Student: What surface does this antibody Fv cover on its target, the bacterial large ribosomal subunit protein uL23?

Target sequence: MKLSHPYHVIKVPILSEESTIQTESKNKYTFKVDTRANKKQIREAIEQLFKDVTVVSVNTMNYKGKRSGSRGIGRPGRRADWKKAIITLQQGDTIDLI

Starting Fv: VH: QITLKESGPTLVKPTQTLTLTCTFSGFSLTTYVTAVSWIRQPPGKALEWLASIDYEDRKYNNPSLKSRLTVTKDTSKNQVVLTMTNMDPVDTATYYCARIDAPVGLRPLFDIWGQGTLVTVSS VL: DIQMTQSPSSLSTSVGDRVTITCRASQDIKLSLAWYQQKPGKAPKLLIYAASMLASGVASRFSGSGSGTDFTFTISSLQPEDVATYFCQQGSSRPLTFGQGTKLEIK

Backbone model:
Amino acid sequence: MKLSHPYHVIKVPILSEESTIQTESKNKYTFKVDTRANKKQIREAIEQLFKDVTVVSVNTMNYKGKRSGSRGIGRPGRRADWKKAIITLQQGDTIDLI
Amino acid sequence: QITLKESGPTLVKPTQTLTLTCTFSGFSLTTYVTAVSWIRQPPGKALEWLASIDYEDRKYNNPSLKSRLTVTKDTSKNQVVLTMTNMDPVDTATYYCARIDAPVGLRPLFDIWGQGTLVTVSS
Amino acid sequence: DIQMTQSPSSLSTSVGDRVTITCRASQDIKLSLAWYQQKPGKAPKLLIYAASMLASGVASRFSGSGSGTDFTFTISSLQPEDVATYFCQQGSSRPLTFGQGTKLEIK
Repeated sequence: MKLSHPYHVIKVPILSEESTIQTESKNKYTFKVDTRANKKQIREAIEQLFKDVTVVSVNTMNYKGKRSGSRGIGRPGRRADWKKAIITLQQGDTIDLI
Repeated sequence: QITLKESGPTLVKPTQTLTLTCTFSGFSLTTYVTAVSWIRQPPGKALEWLASIDYEDRKYNNPSLKSRLTVTKDTSKNQVVLTMTNMDPVDTATYYCARIDAPVGLRPLFDIWGQGTLVTVSS
Repeated sequence: DIQMTQSPSSLSTSVGDRVTITCRASQDIKLSLAWYQQKPGKAPKLLIYAASMLASGVASRFSGSGSGTDFTFTISSLQPEDVATYFCQQGSSRPLTFGQGTKLEIK
């Protein structure tokens, strides 16, 4: 998979009470991103996806996928690892997904 | 399975108000980054976006029709209602409701459509 | 408002032929372009989003490319079931706008 296309970098928005509060009070937007993406690629993807926004900062967090096997059965499954990015926009800029 | 279905009158007289209901299932307009939109298509012509209402009850109207359009939702019934005033024969079209779902795309696009309902405006 | 202009307005070609349809935006819309197929009497169906991303369940003979103002939709080998009108749509800014459509027929 090529990481040059913004949709290969930015996967889905993360909607939670915490992320909604961050959007409303701190102009921060939270996305699930490709685990291989670095902050520069994430910034560039956001600026290609959304017209007229300037990214001030990108913070990323890596999460391990949880095991899905039951109670010590000898073949544990695991969900894929995933990465979260919190994007801070320049004051006055917004991301409109709708 | 996600579905949307339009309902309402199929014949309206000039100057009357049109009320259309979109009933949907398989998703909620309260817990996702989603919206339901109304789009119309006059016979043989291009699609025209009319209005949208999103999961936070924000409303968006096409400026060319803004004074004529009202969009509301009833989340308990999974319904979105379009009201369009002062109907004219040029408003004769097939009216669709369609979903915008951010997990499918990060910009507004219509991933699932209703079957549409033809509304004819004539005396 | 962003105007979307499609070319050609109609096209008649043979099964197995490569089909190319273009869409031009009056302003830079980056990658915010979708392509729809509409068969007679039916609602539009999403084929392509983000200029080149294939929607779920869509045949691989359909593809899209472009960015900015110039976009291309391609059917690599036309099938009989592809007779339809094809529309582009920009999602960059409201009002959301559609191309006028390209009617595709088999000769």

Tutor: It covers a largely hydrophobic patch formed by Y7, the stretch from I10 to L15, F50, and the C-terminal L97 and I98, alongside the charged K51 and D96. All structures and binding outcomes here come from computation, not measurement. Binder residues carry HC or LC for heavy or light chain, and unprefixed residues are the target's. Numbering is sequential along each chain.

Student: Does HC Y32F make the binder less effective?

Tutor: No, it is predicted to be about equally effective, so the parent sequence stays. The CDR-H1 tyrosine only grazes L15, whereas phenylalanine rests against P13 and L15. HC E56 also moves clear of the like-charged E24, but HC I100 loses I98, so gains and losses may cancel.

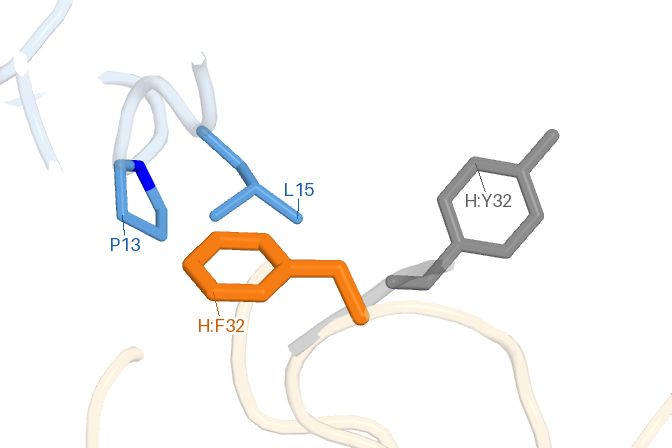
HC Y32F beside P13 and L15, with the old side chain gray, the new one orange and target residues blue. In every panel, a dashed line is a polar contact in that particular model; the description keeps to bonds found in a majority of the models.

Student: Does the LC S93D mutant lose affinity?

Tutor: No, it gains predicted affinity and becomes the parent sequence. The CDR-L3 serine has no steady partner, while aspartate forms a salt bridge with K51. Giving that lysine an opposite charge probably explains the gain.

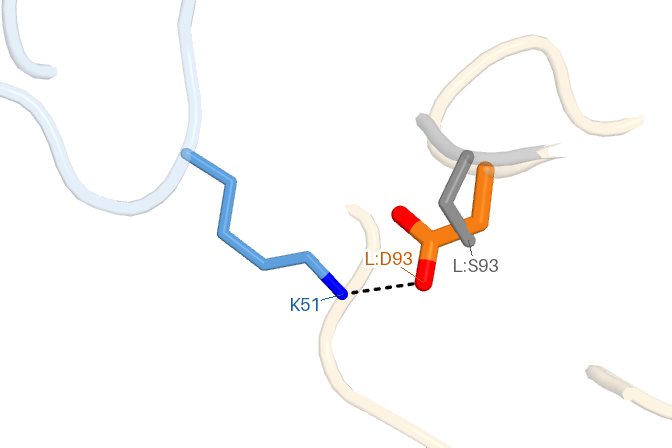
LC S93D with target K51.

Student: Does HC P103D loosen the hold on the target?

Tutor: No, the modelled hold becomes firmer, and the change is kept. In CDR-H3, proline touches V12 and P13, and aspartate retains only V12. However, HC A102 picks up P13, while HC L106 gains L97 and a backbone hydrogen bond to Y7. Removing proline's rigid ring may let the loop settle better.

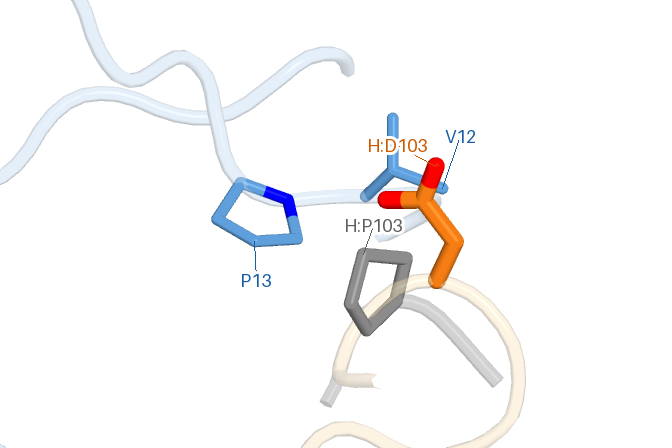
HC P103D with target V12 and P13.

Student: Does HC R107W render binding less effective?

Tutor: Yes, far less effective in the prediction, so arginine stays. This CDR-H3 arginine lies against F50 and hydrogen-bonds to the D96 backbone, while its own backbone bonds to Y7. Tryptophan keeps F50 but trades those bonds for packing and a hydrogen bond at L49. HC V33 also loses L97, and HC A35 loses I98. The bulky ring seems unable to reproduce arginine's reach toward the target's tail.

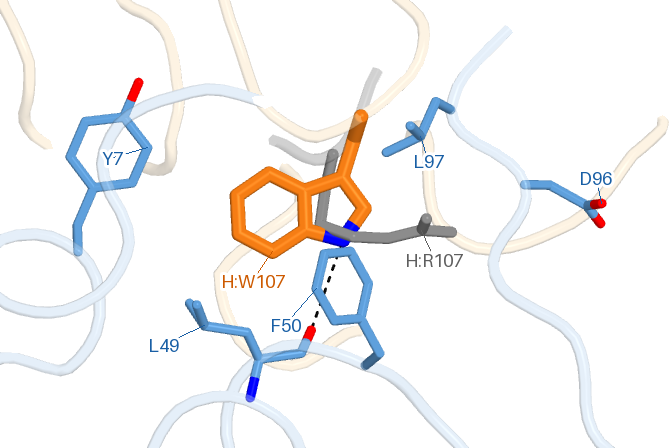
HC R107W among target Y7, L49, F50, D96 and L97.

Student: Does HC D54L/D103F cost affinity?

Tutor: Yes, predicted affinity falls, and the pair is dropped. HC L54 in CDR-H2 touches I98 as aspartate does, while phenylalanine shifts the HC 103 contact from V12 to P13. HC V33 and HC Y60 lose I98, though HC I100 gains it, and HC A102 loses P13. Neither change can be blamed separately.

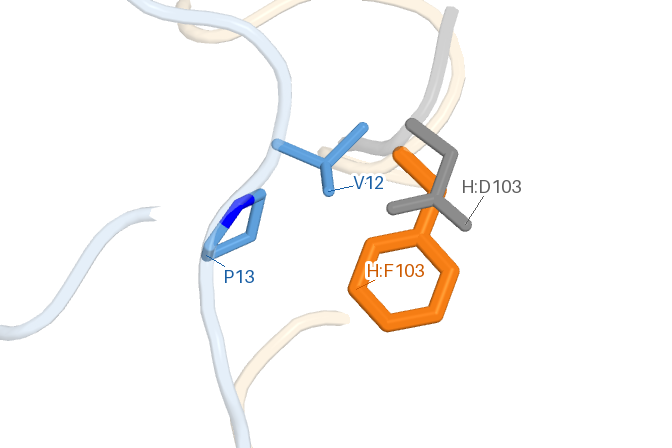
HC D103F with target V12 and P13.

Student: Does HC D103Y/L106P reduce the binder's hold?

Tutor: Yes, the computed hold is reduced, and the parent sequence stands. Tyrosine adds P13 and a backbone hydrogen bond to Y7. But the CDR-H3 leucine spans Y7, I10, P13, F31 and L97, whereas proline reaches just Y7 and L49. Losing that hydrophobic coverage is a plausible cause, although this pair does not isolate it.

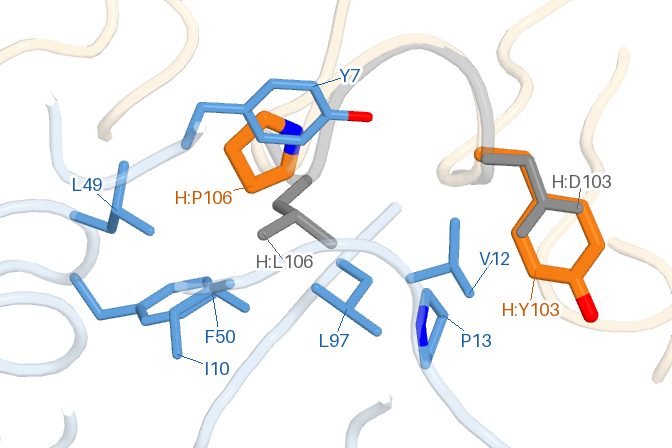
HC D103Y/L106P among target Y7, I10, V12, P13, L49 and L97.

Student: Is the binder less effective with HC V33G/V104I?

Tutor: No, it is predicted to be more effective, and both changes enter the parent sequence. HC V33 in CDR-H1 contacts L15, L97 and I98, while glycine only skims L15 and I98. In CDR-H3, HC V104 brushes Y7 and isoleucine has no steady contact. Meanwhile HC Y32 gains S16 and E17, and HC I100 gains I98, though some other contacts lapse. Glycine may give its neighbours room, but the credit belongs to the pair.

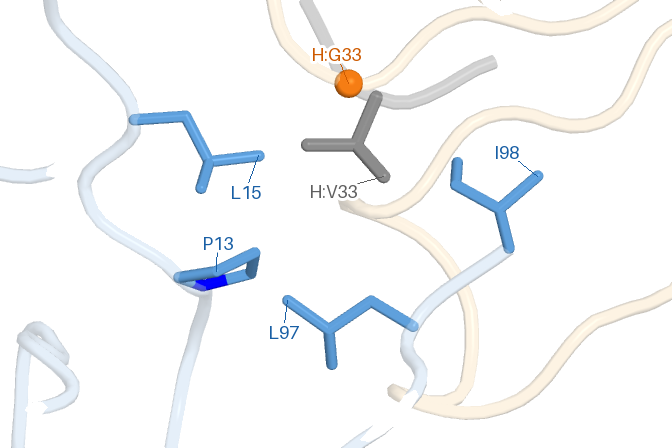
HC V33G with target P13, L15, L97 and I98.

Student: Does the HC T30S/A102G mutant lose affinity?

Tutor: Yes, the predicted loss is large, so it is discarded. Neither threonine nor serine at HC 30 in CDR-H1 steadily meets the target. HC A102 lightly touches P13, L15, L97 and I98, and glycine only brushes P13. Glycine might leave a gap or loosen CDR-H3, but these small contact differences do not explain so large a drop.

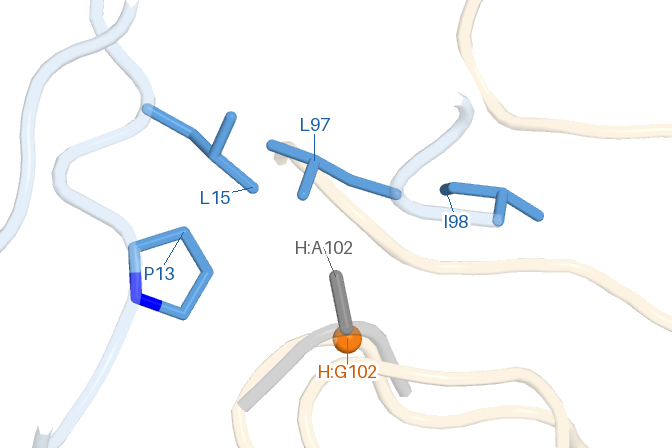
HC A102G with target P13, L15, L97 and I98.

Student: Does HC D103Y alone weaken the hold?

Tutor: No, the modelled hold is essentially unaffected, and aspartate stays. Tyrosine keeps V12 and adds P13, L15 and a hydrogen bond to the L15 backbone, without evident benefit. A negative charge therefore seems unnecessary here. This also points toward HC L106P as the trouble in the earlier pair, though the parent sequence now differs.

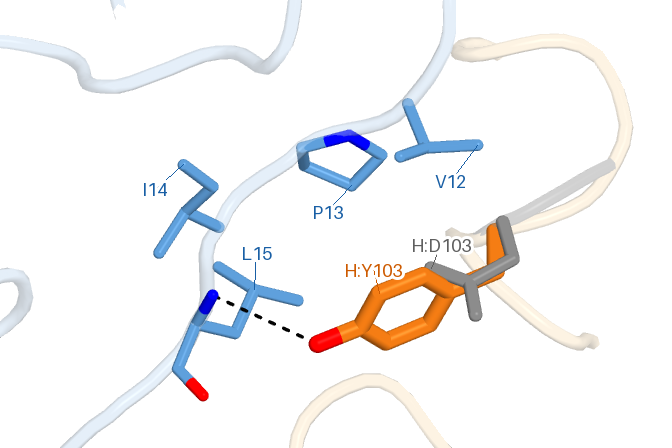
HC D103Y with target V12, P13, I14 and L15.

Student: Does HC A102N make binding less effective?

Tutor: Yes, it is computed to be less effective, and alanine remains. Asparagine turns light touches into packing against P13 and L97, and hydrogen-bonds to the L97 backbone. Despite gains elsewhere, HC G105 loses its backbone bond to Y7. A larger, polar group may fit awkwardly among these hydrophobic residues.

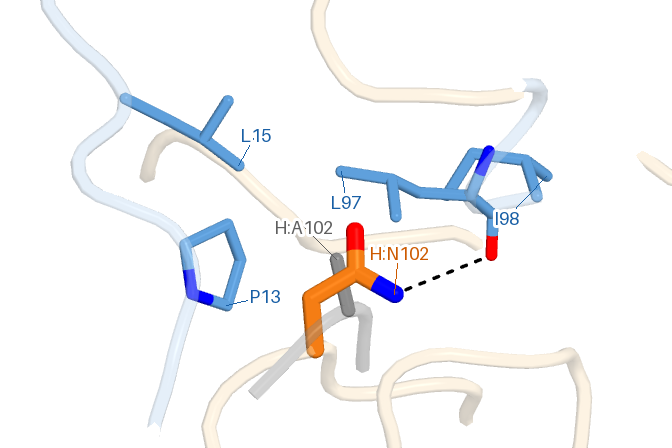
HC A102N with target P13, L15, L97 and I98.

Student: Is affinity lost with LC K30R?

Tutor: No, predicted affinity is about preserved, and the parent sequence is unchanged. Both CDR-L1 side chains lie against K51. Arginine adds Q48, while HC L106 loses F50. One long, positive side chain apparently serves as well as the other.

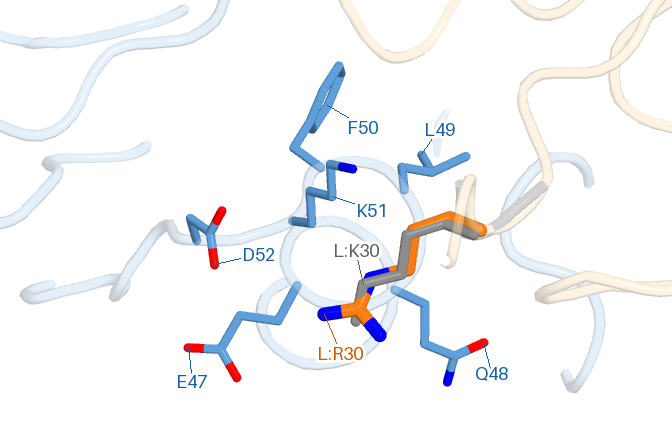
LC K30R near target Q48, F50 and K51.

Student: Does HC Y32N reduce how well the binder holds on?

Tutor: No, the expected hold is much the same, and tyrosine stays. Its ring covers L15, S16 and E17. Asparagine touches only L15 but hydrogen-bonds to its backbone, and LC S52 gains a bond to H5. Those polar contacts may offset the lost packing.

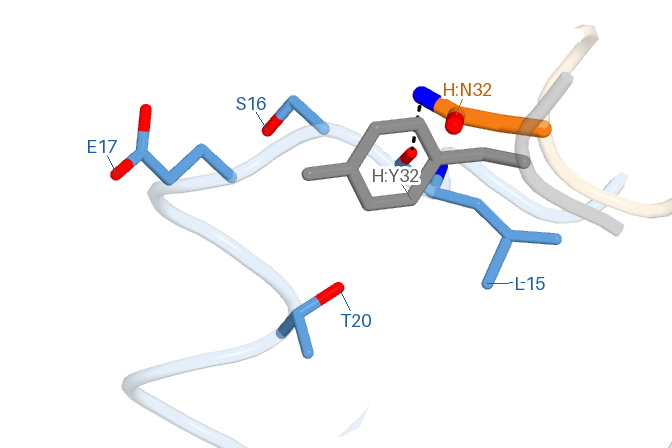
HC Y32N with target L15, S16, E17 and T20.

Student: Does HC R58K leave the binder less effective?

Tutor: No, it is modelled as about equally effective and is not adopted. Neither residue at this CDR-H2 position has a steady target contact, although HC Y60 gains I98. Conserving the charge away from the contact surface plausibly matters little.

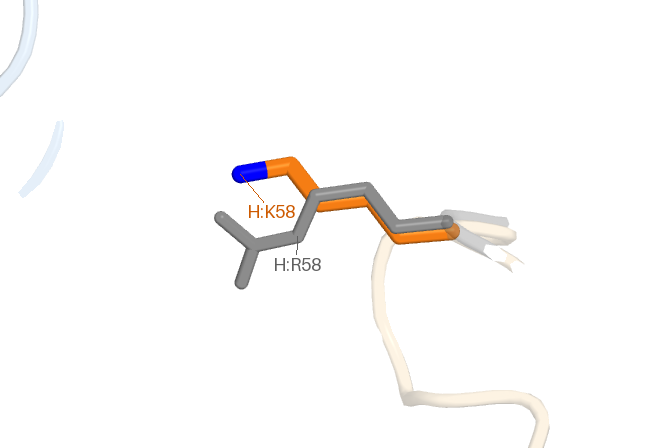
HC R58K, with no target residue close enough to be drawn.

Student: Does the HC Y32F/LC S32N mutant lose affinity?

Tutor: Yes, predicted affinity falls sharply, and neither change is kept. Phenylalanine preserves tyrosine's contacts with L15, S16 and E17. In CDR-L1, serine grazes L49, whereas asparagine hydrogen-bonds to its backbone. These contacts do not explain the loss. Since HC Y32F alone is neutral in the starting sequence, suspicion falls on LC S32N, but the different background leaves doubt.

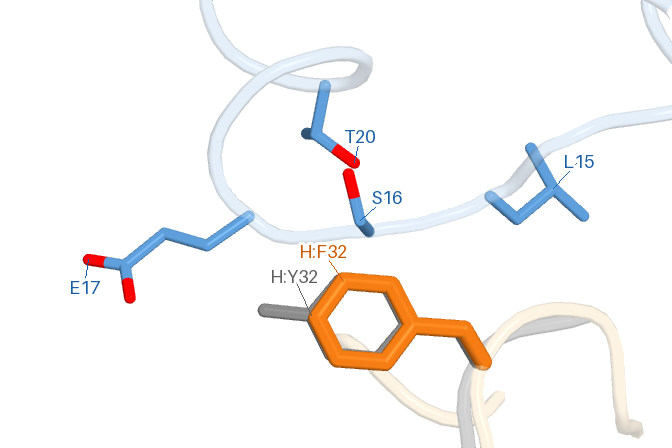
HC Y32F with target L15, S16, E17 and T20.

Student: Does HC A102L loosen the hold?

Tutor: Yes, the predicted hold is reduced, so alanine stays. Leucine presses against L97 and I98, which alanine only brushes, but HC I100 loses I98 and HC L106 loses F50. With asparagine also unfavorable, size looks a likelier problem than polarity alone, perhaps because extra bulk displaces the surrounding loop.

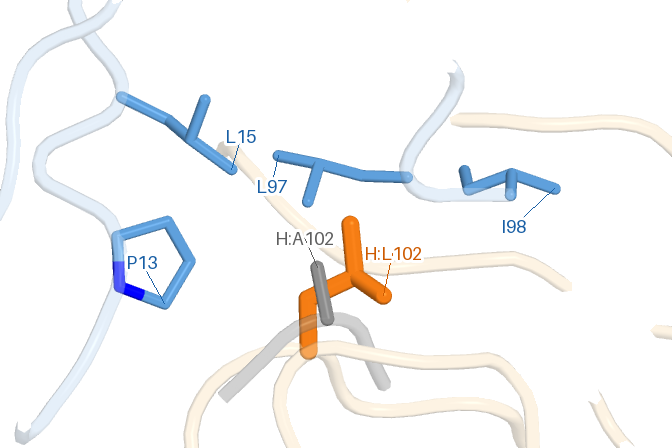
HC A102L with target P13, L15, L97 and I98.

Student: Does HC A35V/LC S32D render binding less effective?

Tutor: Yes, far less effective by prediction, and the pair is rejected. HC A35 in CDR-H1 sits against I98, which the larger valine scarcely touches. LC D32, like serine, only grazes L49. The backbone bonds from HC G105 to Y7 and from LC D28 to K51 disappear. Crowding by valine or an unpaired charge on aspartate could each contribute.

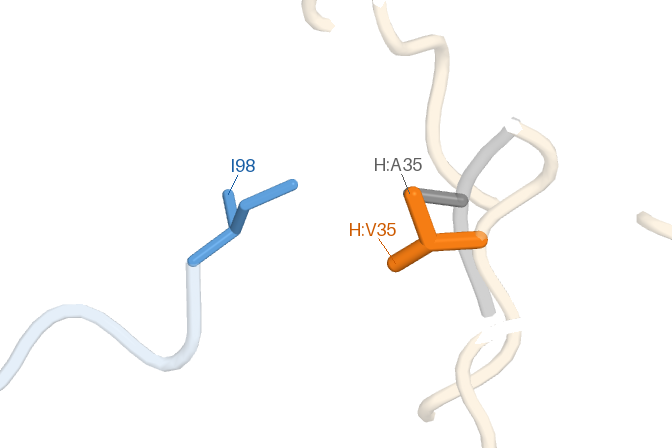
HC A35V with target I98.

Student: Does HC L106P/R107S give up affinity?

Tutor: Yes, the computed loss is large, and the parent sequence stands. Proline keeps Y7 and F50 but abandons leucine's contacts with I10, V12, P13 and F31. Serine loses arginine's F50 contact and D96 bond, merely brushing L97. Shortening both side chains probably strips out much of the interface's core, though their shares cannot be separated.

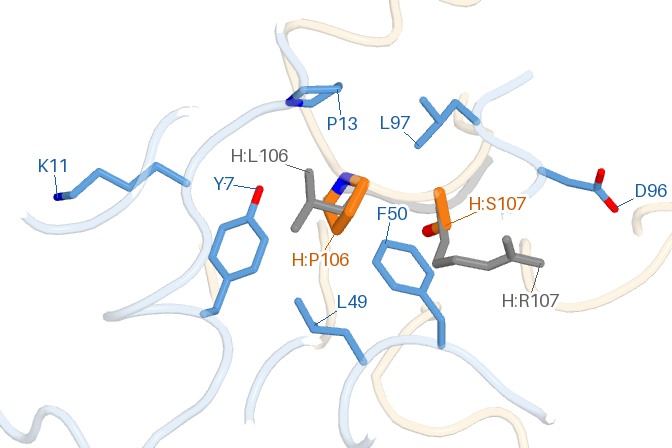
HC L106P/R107S among target Y7, P13, F50, D96 and L97.

Student: Does HC L106F reduce the hold on the target?

Tutor: Yes, the modelled hold is reduced, and leucine stays. Phenylalanine keeps all of leucine's partners and adds K11, L49 and L97, so the contacts alone do not explain the result. A rigid ring may suit this hollow less well than a smaller, branched chain.

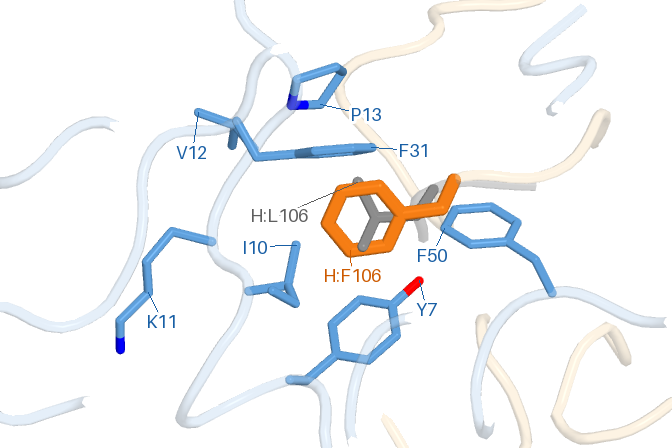
HC L106F among target Y7, I10, K11, V12, P13, F31 and F50.

Student: Which design is best overall?

Tutor: The one carrying HC V33G/P103D/V104I and LC S93D. Its predicted binding is far better than that of the starting Fv, and its interface is modelled with confidence.

Its sequence: VH: QITLKESGPTLVKPTQTLTLTCTFSGFSLTTYGTAVSWIRQPPGKALEWLASIDYEDRKYNNPSLKSRLTVTKDTSKNQVVLTMTNMDPVDTATYYCARIDADIGLRPLFDIWGQGTLVTVSS VL: DIQMTQSPSSLSTSVGDRVTITCRASQDIKLSLAWYQQKPGKAPKLLIYAASMLASGVASRFSGSGSGTDFTFTISSLQPEDVATYFCQQGSDRPLTFGQGTKLEIK

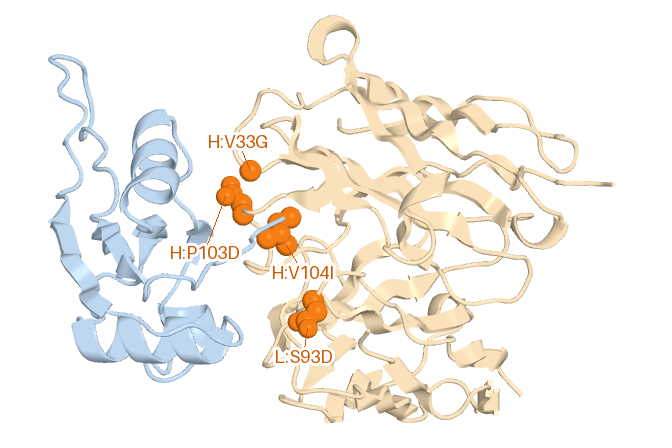
The whole final complex, with the target pale blue, the binder pale orange and side chains that differ from the start as orange spheres.

Student: What does this target want from a binder?

Tutor: The predictions favor a CDR-H3 that fits the hydrophobic patch closely. That means leucine at HC 106 against Y7, I10, V12, P13, F31 and F50, arginine at HC 107 reaching F50 and the D96 backbone, and a small alanine at HC 102. HC A35, HC D54, HC I100 and HC P108 surround the terminal I98. The light chain flanks Y7 with nonpolar side chains and supplies complementary charges, LC D93 for K51 and LC R94 for D96.

They also favor aspartate over proline at HC 103, where tyrosine does about as well as aspartate, and HC G33 together with HC I104. HC 32, HC 58 and LC 30 tolerate the single changes tried.

The predictions argue against enlarging HC A102 or placing the tested aromatic rings at HC 106 and HC 107. Proline at HC 106, serine at HC 107, glycine at HC 102 and replacements of HC A35, HC D54 or LC S32 also look risky, though that evidence comes only from paired changes. On this surface, side chains that fit appear to matter more than side chains that touch more residues.